# Minibinder substitutions against a WYL domain-containing protein

The target was a WYL domain-containing protein from Pseudomonadota.

Target sequence: MPSALIDRAIRETRPLRFVYHGSLRVVEPQCHGRGHRGTELLRGRQVNGGEPSERLFDVGQMSDLALLDGRFEGPGRNYRRNDSAMAEVFCQL

Starting binder sequence: MSLMEKAAEKLLEEVSDKSKERLIREFEELAKSPSEDESIMLNLEDKDGNPLFVEFIKDPDKPPLRISGDGSKENAEEVSYEEFLKQ

The structures and binding effects described here, however plausible, were predicted rather than measured.

## 1. E26T and S39D

The likely effect of binder substitutions E26T and S39D was much weaker binding, so the starting design remained the running best. Binder E26 had formed a salt bridge with target R55, while S39 had hydrogen-bonded to target R43 and paired backbones with target L56. The candidate could not be placed reliably on the target. Lost charge or disturbed strand pairing could have been responsible.

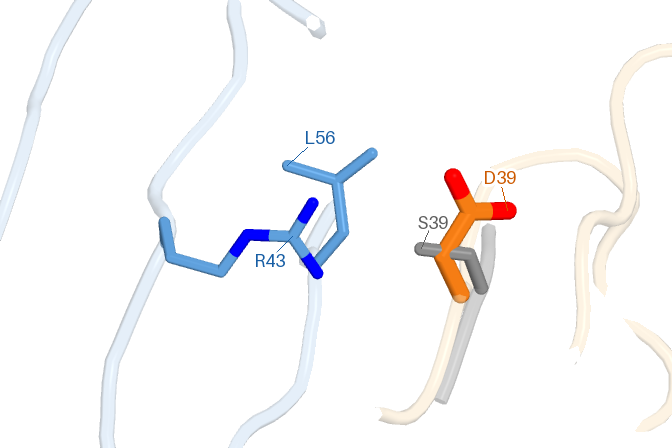
S39D with target R43 and L56, showing the old side chain in gray, the new one in orange and target residues in blue. Throughout, dashed lines are the polar contacts of just the one model drawn; the discussion ignores those that don't recur across predictions.

## 2. E38D and K62M

According to the structural model, E38D with K62M decreased binding, and the pair was dropped. Binder E38, in the first strand, had rested against target Y20 and hydrogen-bonded to it. Binder K62, in a loop, had only grazed target H36, S84 and A85. No dependable complex emerged to show what the shorter acid or the methionine did.

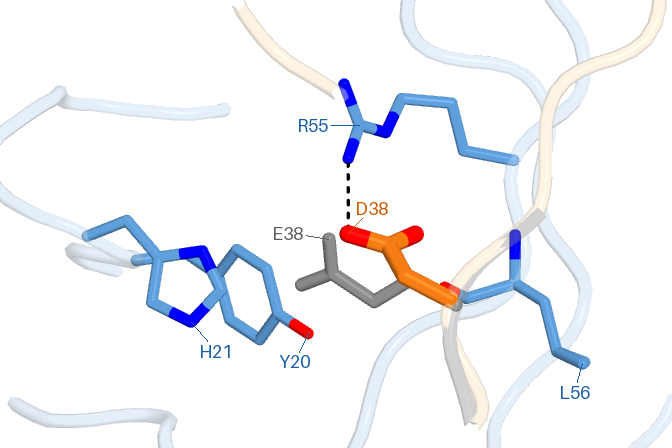
E38D with target Y20, H21, R55 and L56.

## 3. R25E and K62M

Carrying R25E and K62M, the binder was predicted to bind much like the running best, which stayed in place. Binder R25 had only brushed target G49 and E51, and K62 had been similarly peripheral. Neither replacement made a lasting contact, though binder E26 gained a hydrogen bond to target S53. Both positive charges appeared dispensable.

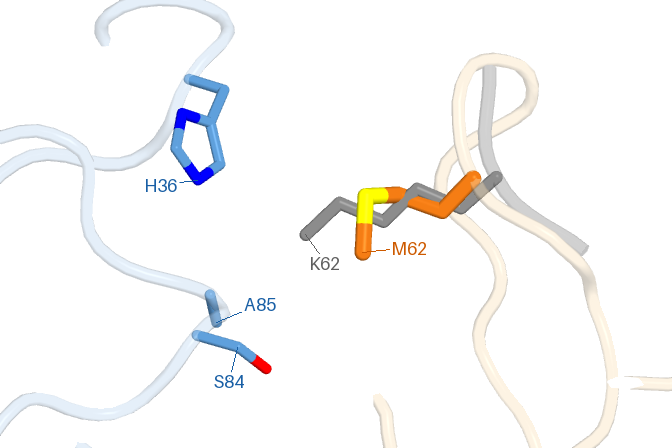
K62M with target H36, S84 and A85.

## 4. E36R and E38P

Had E36R and E38P been adopted, the target would have been held far more weakly, the prediction indicated. Binder E36 had formed a salt bridge with target R37, and E38 had bonded to target Y20. The candidate's placement was uncertain. Arginine may have repelled target R37, and proline, lacking a backbone NH, may have distorted the binder's first strand.

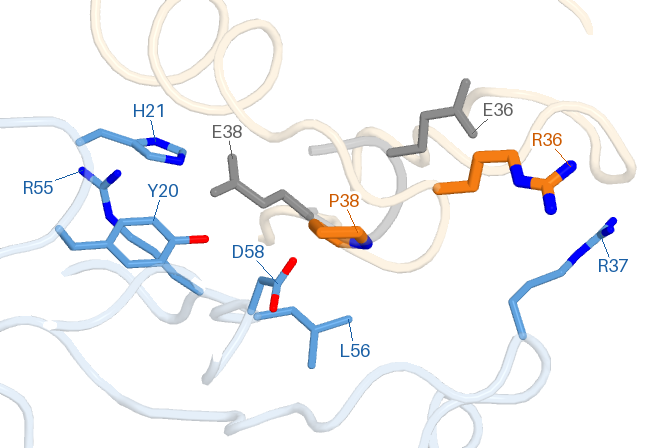
E38P and E36R with target Y20, H21, R37, R55, L56 and D58.

## 5. E38D and F53Y

With E38D and F53Y, the modelled association seemed to hold, and the running best was unchanged. Binder D38 kept the hydrogen bond and packing with target Y20, and Y53 lay against target N78 as phenylalanine had. Binder M41 gained packing on target R43, while binder E55 lost its salt bridge to that residue and P60 and D61 let go of target R37. Both conservative changes appeared tolerable together.

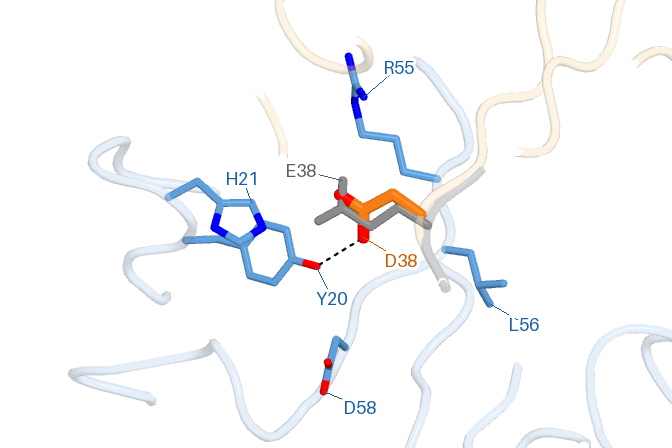
E38D with target Y20, H21, R55, L56 and D58.

## 6. E14I and D37Y

The expected effect of E14I and D37Y was stronger binding, and this candidate became the running best. Binder D37 had formed a salt bridge with target R37 and a hydrogen bond with target T39, but sat near the target's acidic D58. Tyrosine gave up those bonds and packed against target R37, T39 and L41. Binder E36 also lost its salt bridge.

Aromatic packing and relief of repulsion plausibly outweighed the lost bonds. Binder position 14 made no steady contact, but its contribution was not separated.

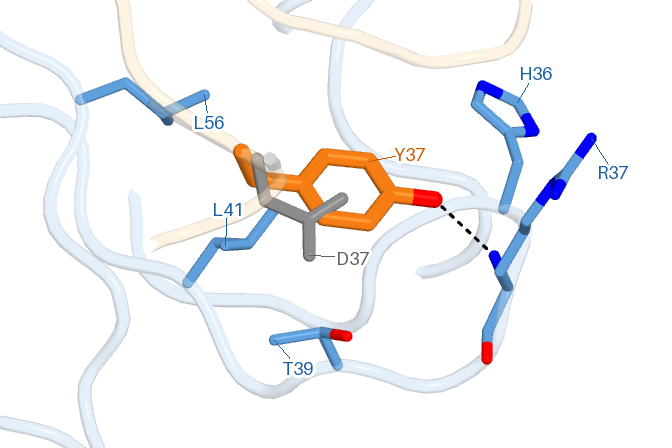
D37Y with target H36, R37, T39, L41 and L56.

## 7. I40V and G69K

In the structural model, I40V with G69K increased binding, and both were carried forward. Binder I40 had packed against target S53 and R55, whereas the smaller valine touched only R55. Binder loop position 69 had no persistent contact before or after. Valine suits strands, but the contacts did not explain the gain.

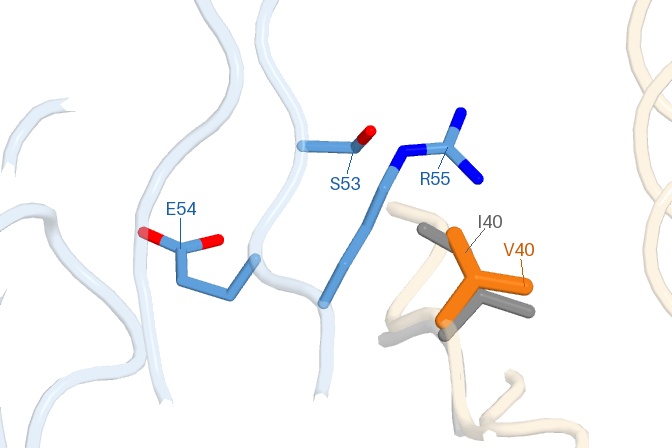
I40V with target S53, E54 and R55.

## 8. E29D and E83D

Carrying E29D and E83D, the binder was predicted to bind worse than the running best and was set aside. Binder D29 retained glutamate's salt bridges to target R25 and R55, and binder position 83 stayed out of contact. Binder E26, S33 and E38 even gained contacts. The shorter acid may have reached the arginines with poorer geometry, although the contacts themselves revealed no cause.

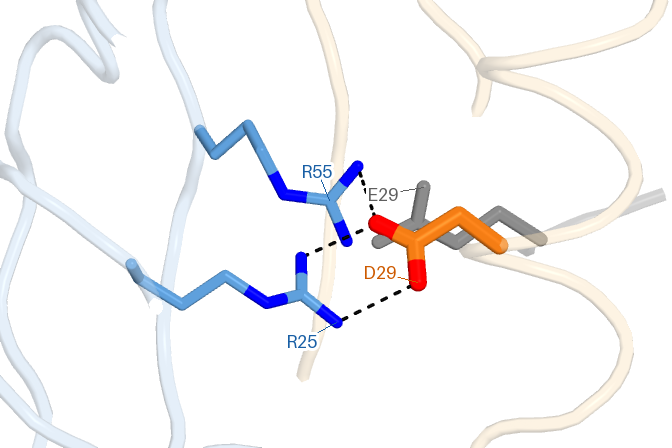
E29D with target R25 and R55.

## 9. R22L and K73R

Adopting R22L and K73R was expected to loosen the hold on the target, so the pair was not kept. Binder R22 had packed against target E51, formed a salt bridge with it and hydrogen-bonded to the backbone of target P52. Leucine hardly reached either.

Binder R73 added a hydrogen bond to the target's N78 backbone, packing on target R80 and a salt bridge to target D83. It also approached the positive charges of target R43 and R80, and binder E74 lost its bridge to R80. Losing R22 was a plausible cause, but was not isolated.

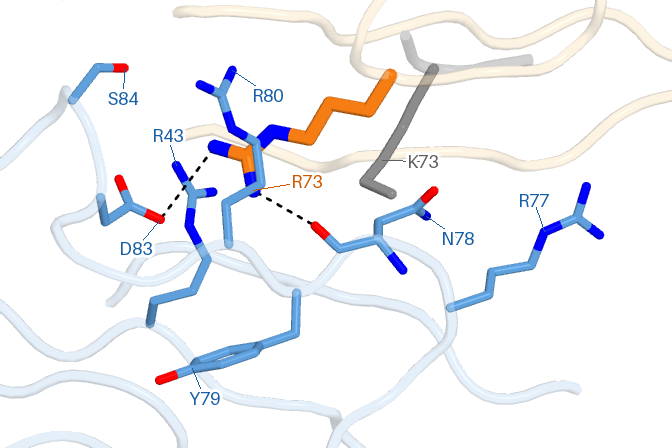
K73R with target R43, R77, N78, Y79, R80, D83 and S84.

## 10. Y37L and E38M

With Y37L and E38M, the computed association seemed to deteriorate sharply, and neither was retained. Binder Y37 had covered target R37, T39 and L41, and E38 had hydrogen-bonded to target Y20. No trustworthy arrangement was found for the candidate. Leucine may have been a poor replacement for the broad ring, though methionine could have shared the blame.

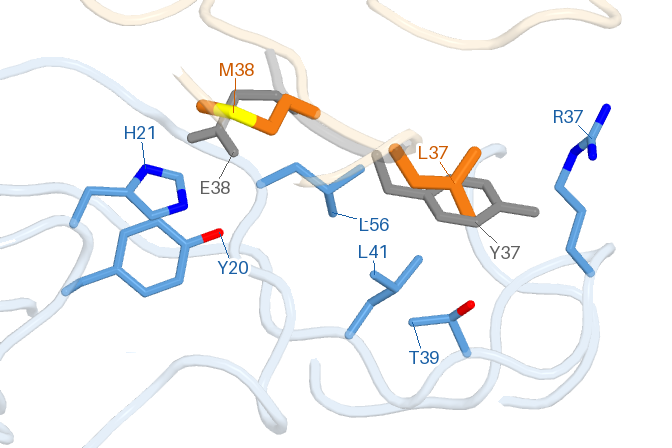
Y37L and E38M with target Y20, H21, R37, T39, L41 and L56.

## 11. E29Q and E74Q

The predicted effect of E29Q and E74Q was weaker binding, leaving the running best unchanged. Binder E29 had bridged target R25 and R55, but glutamine only skimmed R55. Binder E74 had packed and formed a salt bridge with target R80, and glutamine lost both interactions. Since glutamine is about the size of glutamate, negative charge probably mattered at one or both sites.

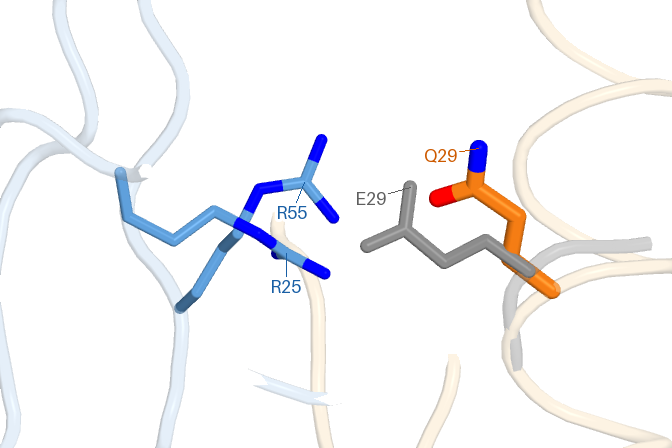
E29Q with target R25 and R55.

## 12. E26I and Y37I

According to the structural model, E26I with Y37I greatly decreased binding, and both were discarded. Binder I26 could not keep the salt bridge to target R55, and I37 packed against target R37 and L41 but missed T39. Binder E36 regained its bridge to target R37, while E74 lost its own to target R80. The missing acid, the missing ring or both could have caused the drop.

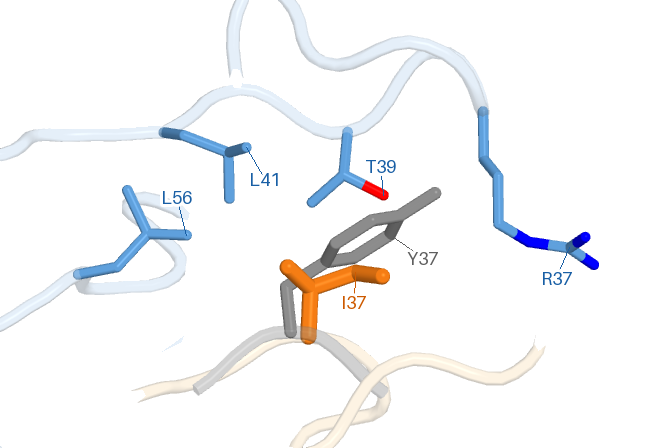
Y37I with target R37, T39, L41 and L56.

## 13. E38Q and E74L

Carrying E38Q and E74L, the binder was computed to bind worse than the running best and went no further. Binder Q38 lost the hydrogen bond to target Y20, keeping only glancing contacts. Binder L74 still lay against target R80 but could not form a salt bridge. This suggested that packing alone did not replace the charge, although the two losses were not separated.

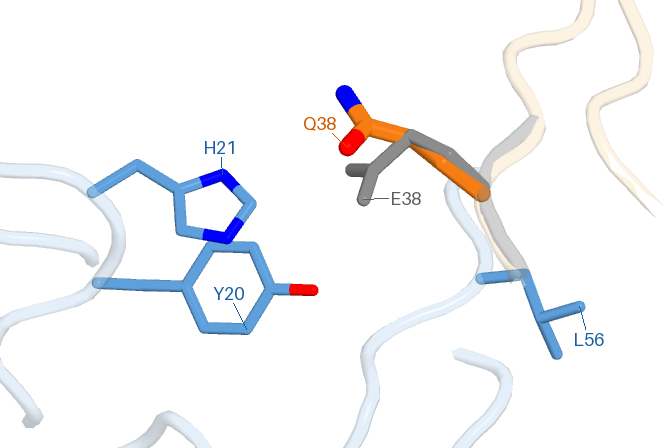
E38Q with target Y20, H21 and L56.

## 14. N43Q and F53Q

Had N43Q and F53Q been adopted, the predicted hold on the target would have been about equally tight. The running best stayed. Binder N43 had bonded to and packed against target R77, whereas the longer Q43 only brushed target E51 and N78. Binder Q53 traded ring packing on target N78 for a hydrogen bond. Binder S33 and E38 gained bonds to target H21, and R22 lost its bond to target P52. Gains and losses apparently balanced.

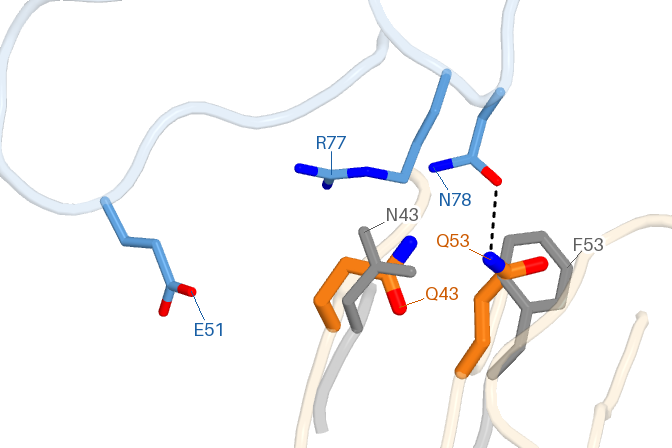
N43Q and F53Q with target E51, R77 and N78.

## 15. E28A and K73R

With E28A and K73R, the modelled association seemed to improve, giving a new running best. Binder K73 had simply rested on target N78. Arginine also bonded to that residue's backbone, packed against target R80 and formed a salt bridge with target D83, despite the nearby charge of target R43. Its flat, hydrogen-bonding guanidinium group probably helped, this time with binder R22 intact. Binder position 28 made no steady contact, though alanine could have stabilized its helix.

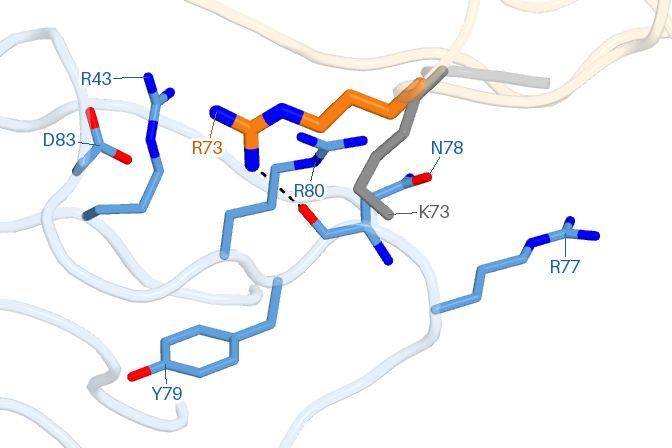
K73R with target R43, R77, N78, Y79, R80 and D83.

## 16. R22L and E36K

The expected effect of R22L and E36K was much weaker binding, and the candidate was dropped. Its position on the target was unresolved. Leucine could not supply the polar bonds that binder R22 had made to target E51 and P52. Binder E36 had no stable contact by then, but lysine there may have been repelled by target R37.

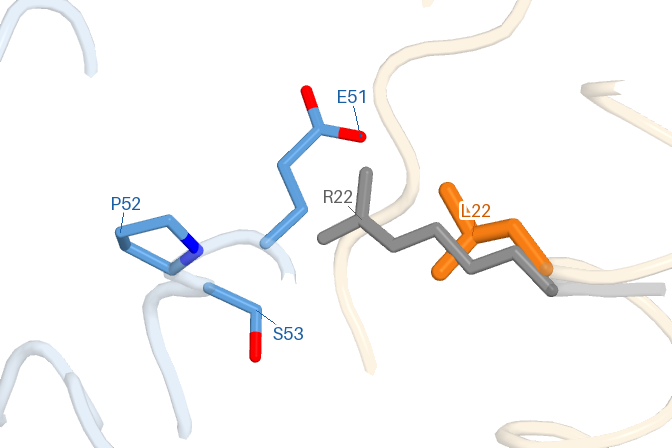
R22L, laid onto the earlier design's pose, with target E51, P52 and S53.

## 17. E29N and R73K

In the structural model, E29N with R73K decreased binding substantially, so the running best stood. Binder N29 lost the salt bridges to target R25 and R55, and K73 kept only its packing on target N78. Binder R66 came near the like charge of target R80, against which binder E74 no longer packed. Weakening two separate patches at once may have explained the large decline.

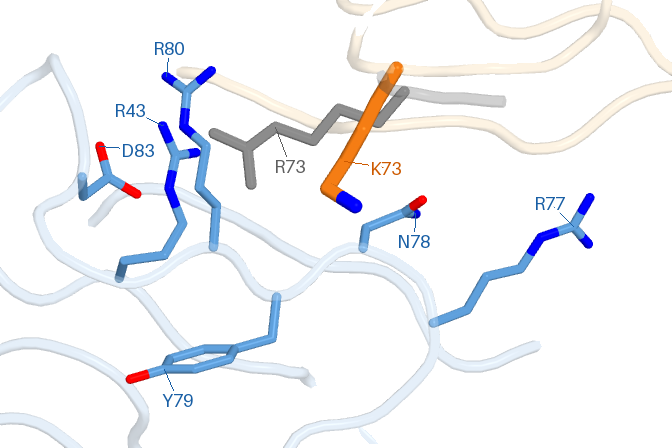
R73K with target R43, R77, N78, Y79, R80 and D83.

## 18. E38Y and R66T

Carrying E38Y and R66T, the binder was predicted to bind better than the running best, and both were kept. Binder E38 had by then only grazed target Y20, H21 and L56, and tyrosine merely brushed target R55. Binder position 66 had no lasting contact in either form. Binder S39 gained packing on target L56 and K62 on target S84, while R73 lost its bridge to target D83. Removing a positive charge near target R80 might have helped, but the direct contacts left the gain unexplained.

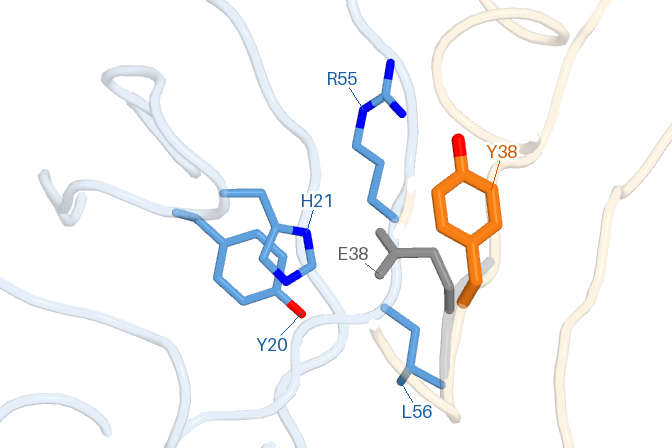
E38Y with target Y20, H21, R55 and L56.

## The final design and what the predictions favored

Candidate 18 was the overall best, with predicted binding far better than the starting design's. It carried E14I, E28A, D37Y, E38Y, I40V, R66T, G69K and K73R.

Final binder sequence: MSLMEKAAEKLLEIVSDKSKERLIREFAELAKSPSEYYSVMLNLEDKDGNPLFVEFIKDPDKPPLTISKDGSRENAEEVSYEEFLKQ

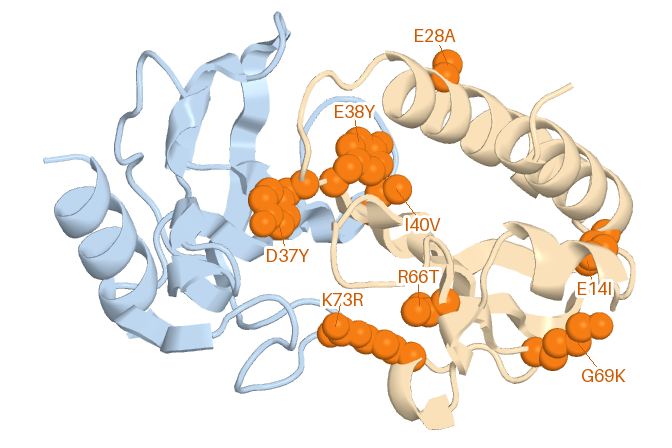
The whole final complex, with the target pale blue, the binder pale orange and side chains that differ from the start as orange spheres.

The predictions favored a binder strand whose S39 and M41 paired backbones with target L56 and E54, with V40 against target R55. On the binder's second helix, they favored glutamates at 26 and 29 facing target R55, with E29 also reaching target R25, and arginine at 22 for target E51 and P52. In the binder's loops, they favored tyrosine at 37 over target T39 and L41, and arginine at 73 against target N78 and R80. Binder N43 and F53 also met target N78, while the acids E55 and D61 paired with target R43 and R37, respectively.

Predicted binding fell in candidates that shortened or neutralized binder E29, removed the charge at 22, 26 or 74, or placed an aliphatic residue at 37, a positive charge at 36, proline at 38 or aspartate at 39. The case for E74 was less clear, since it was not among the final contacts. All substitutions came in pairs, so each preference at a single position remained an inference.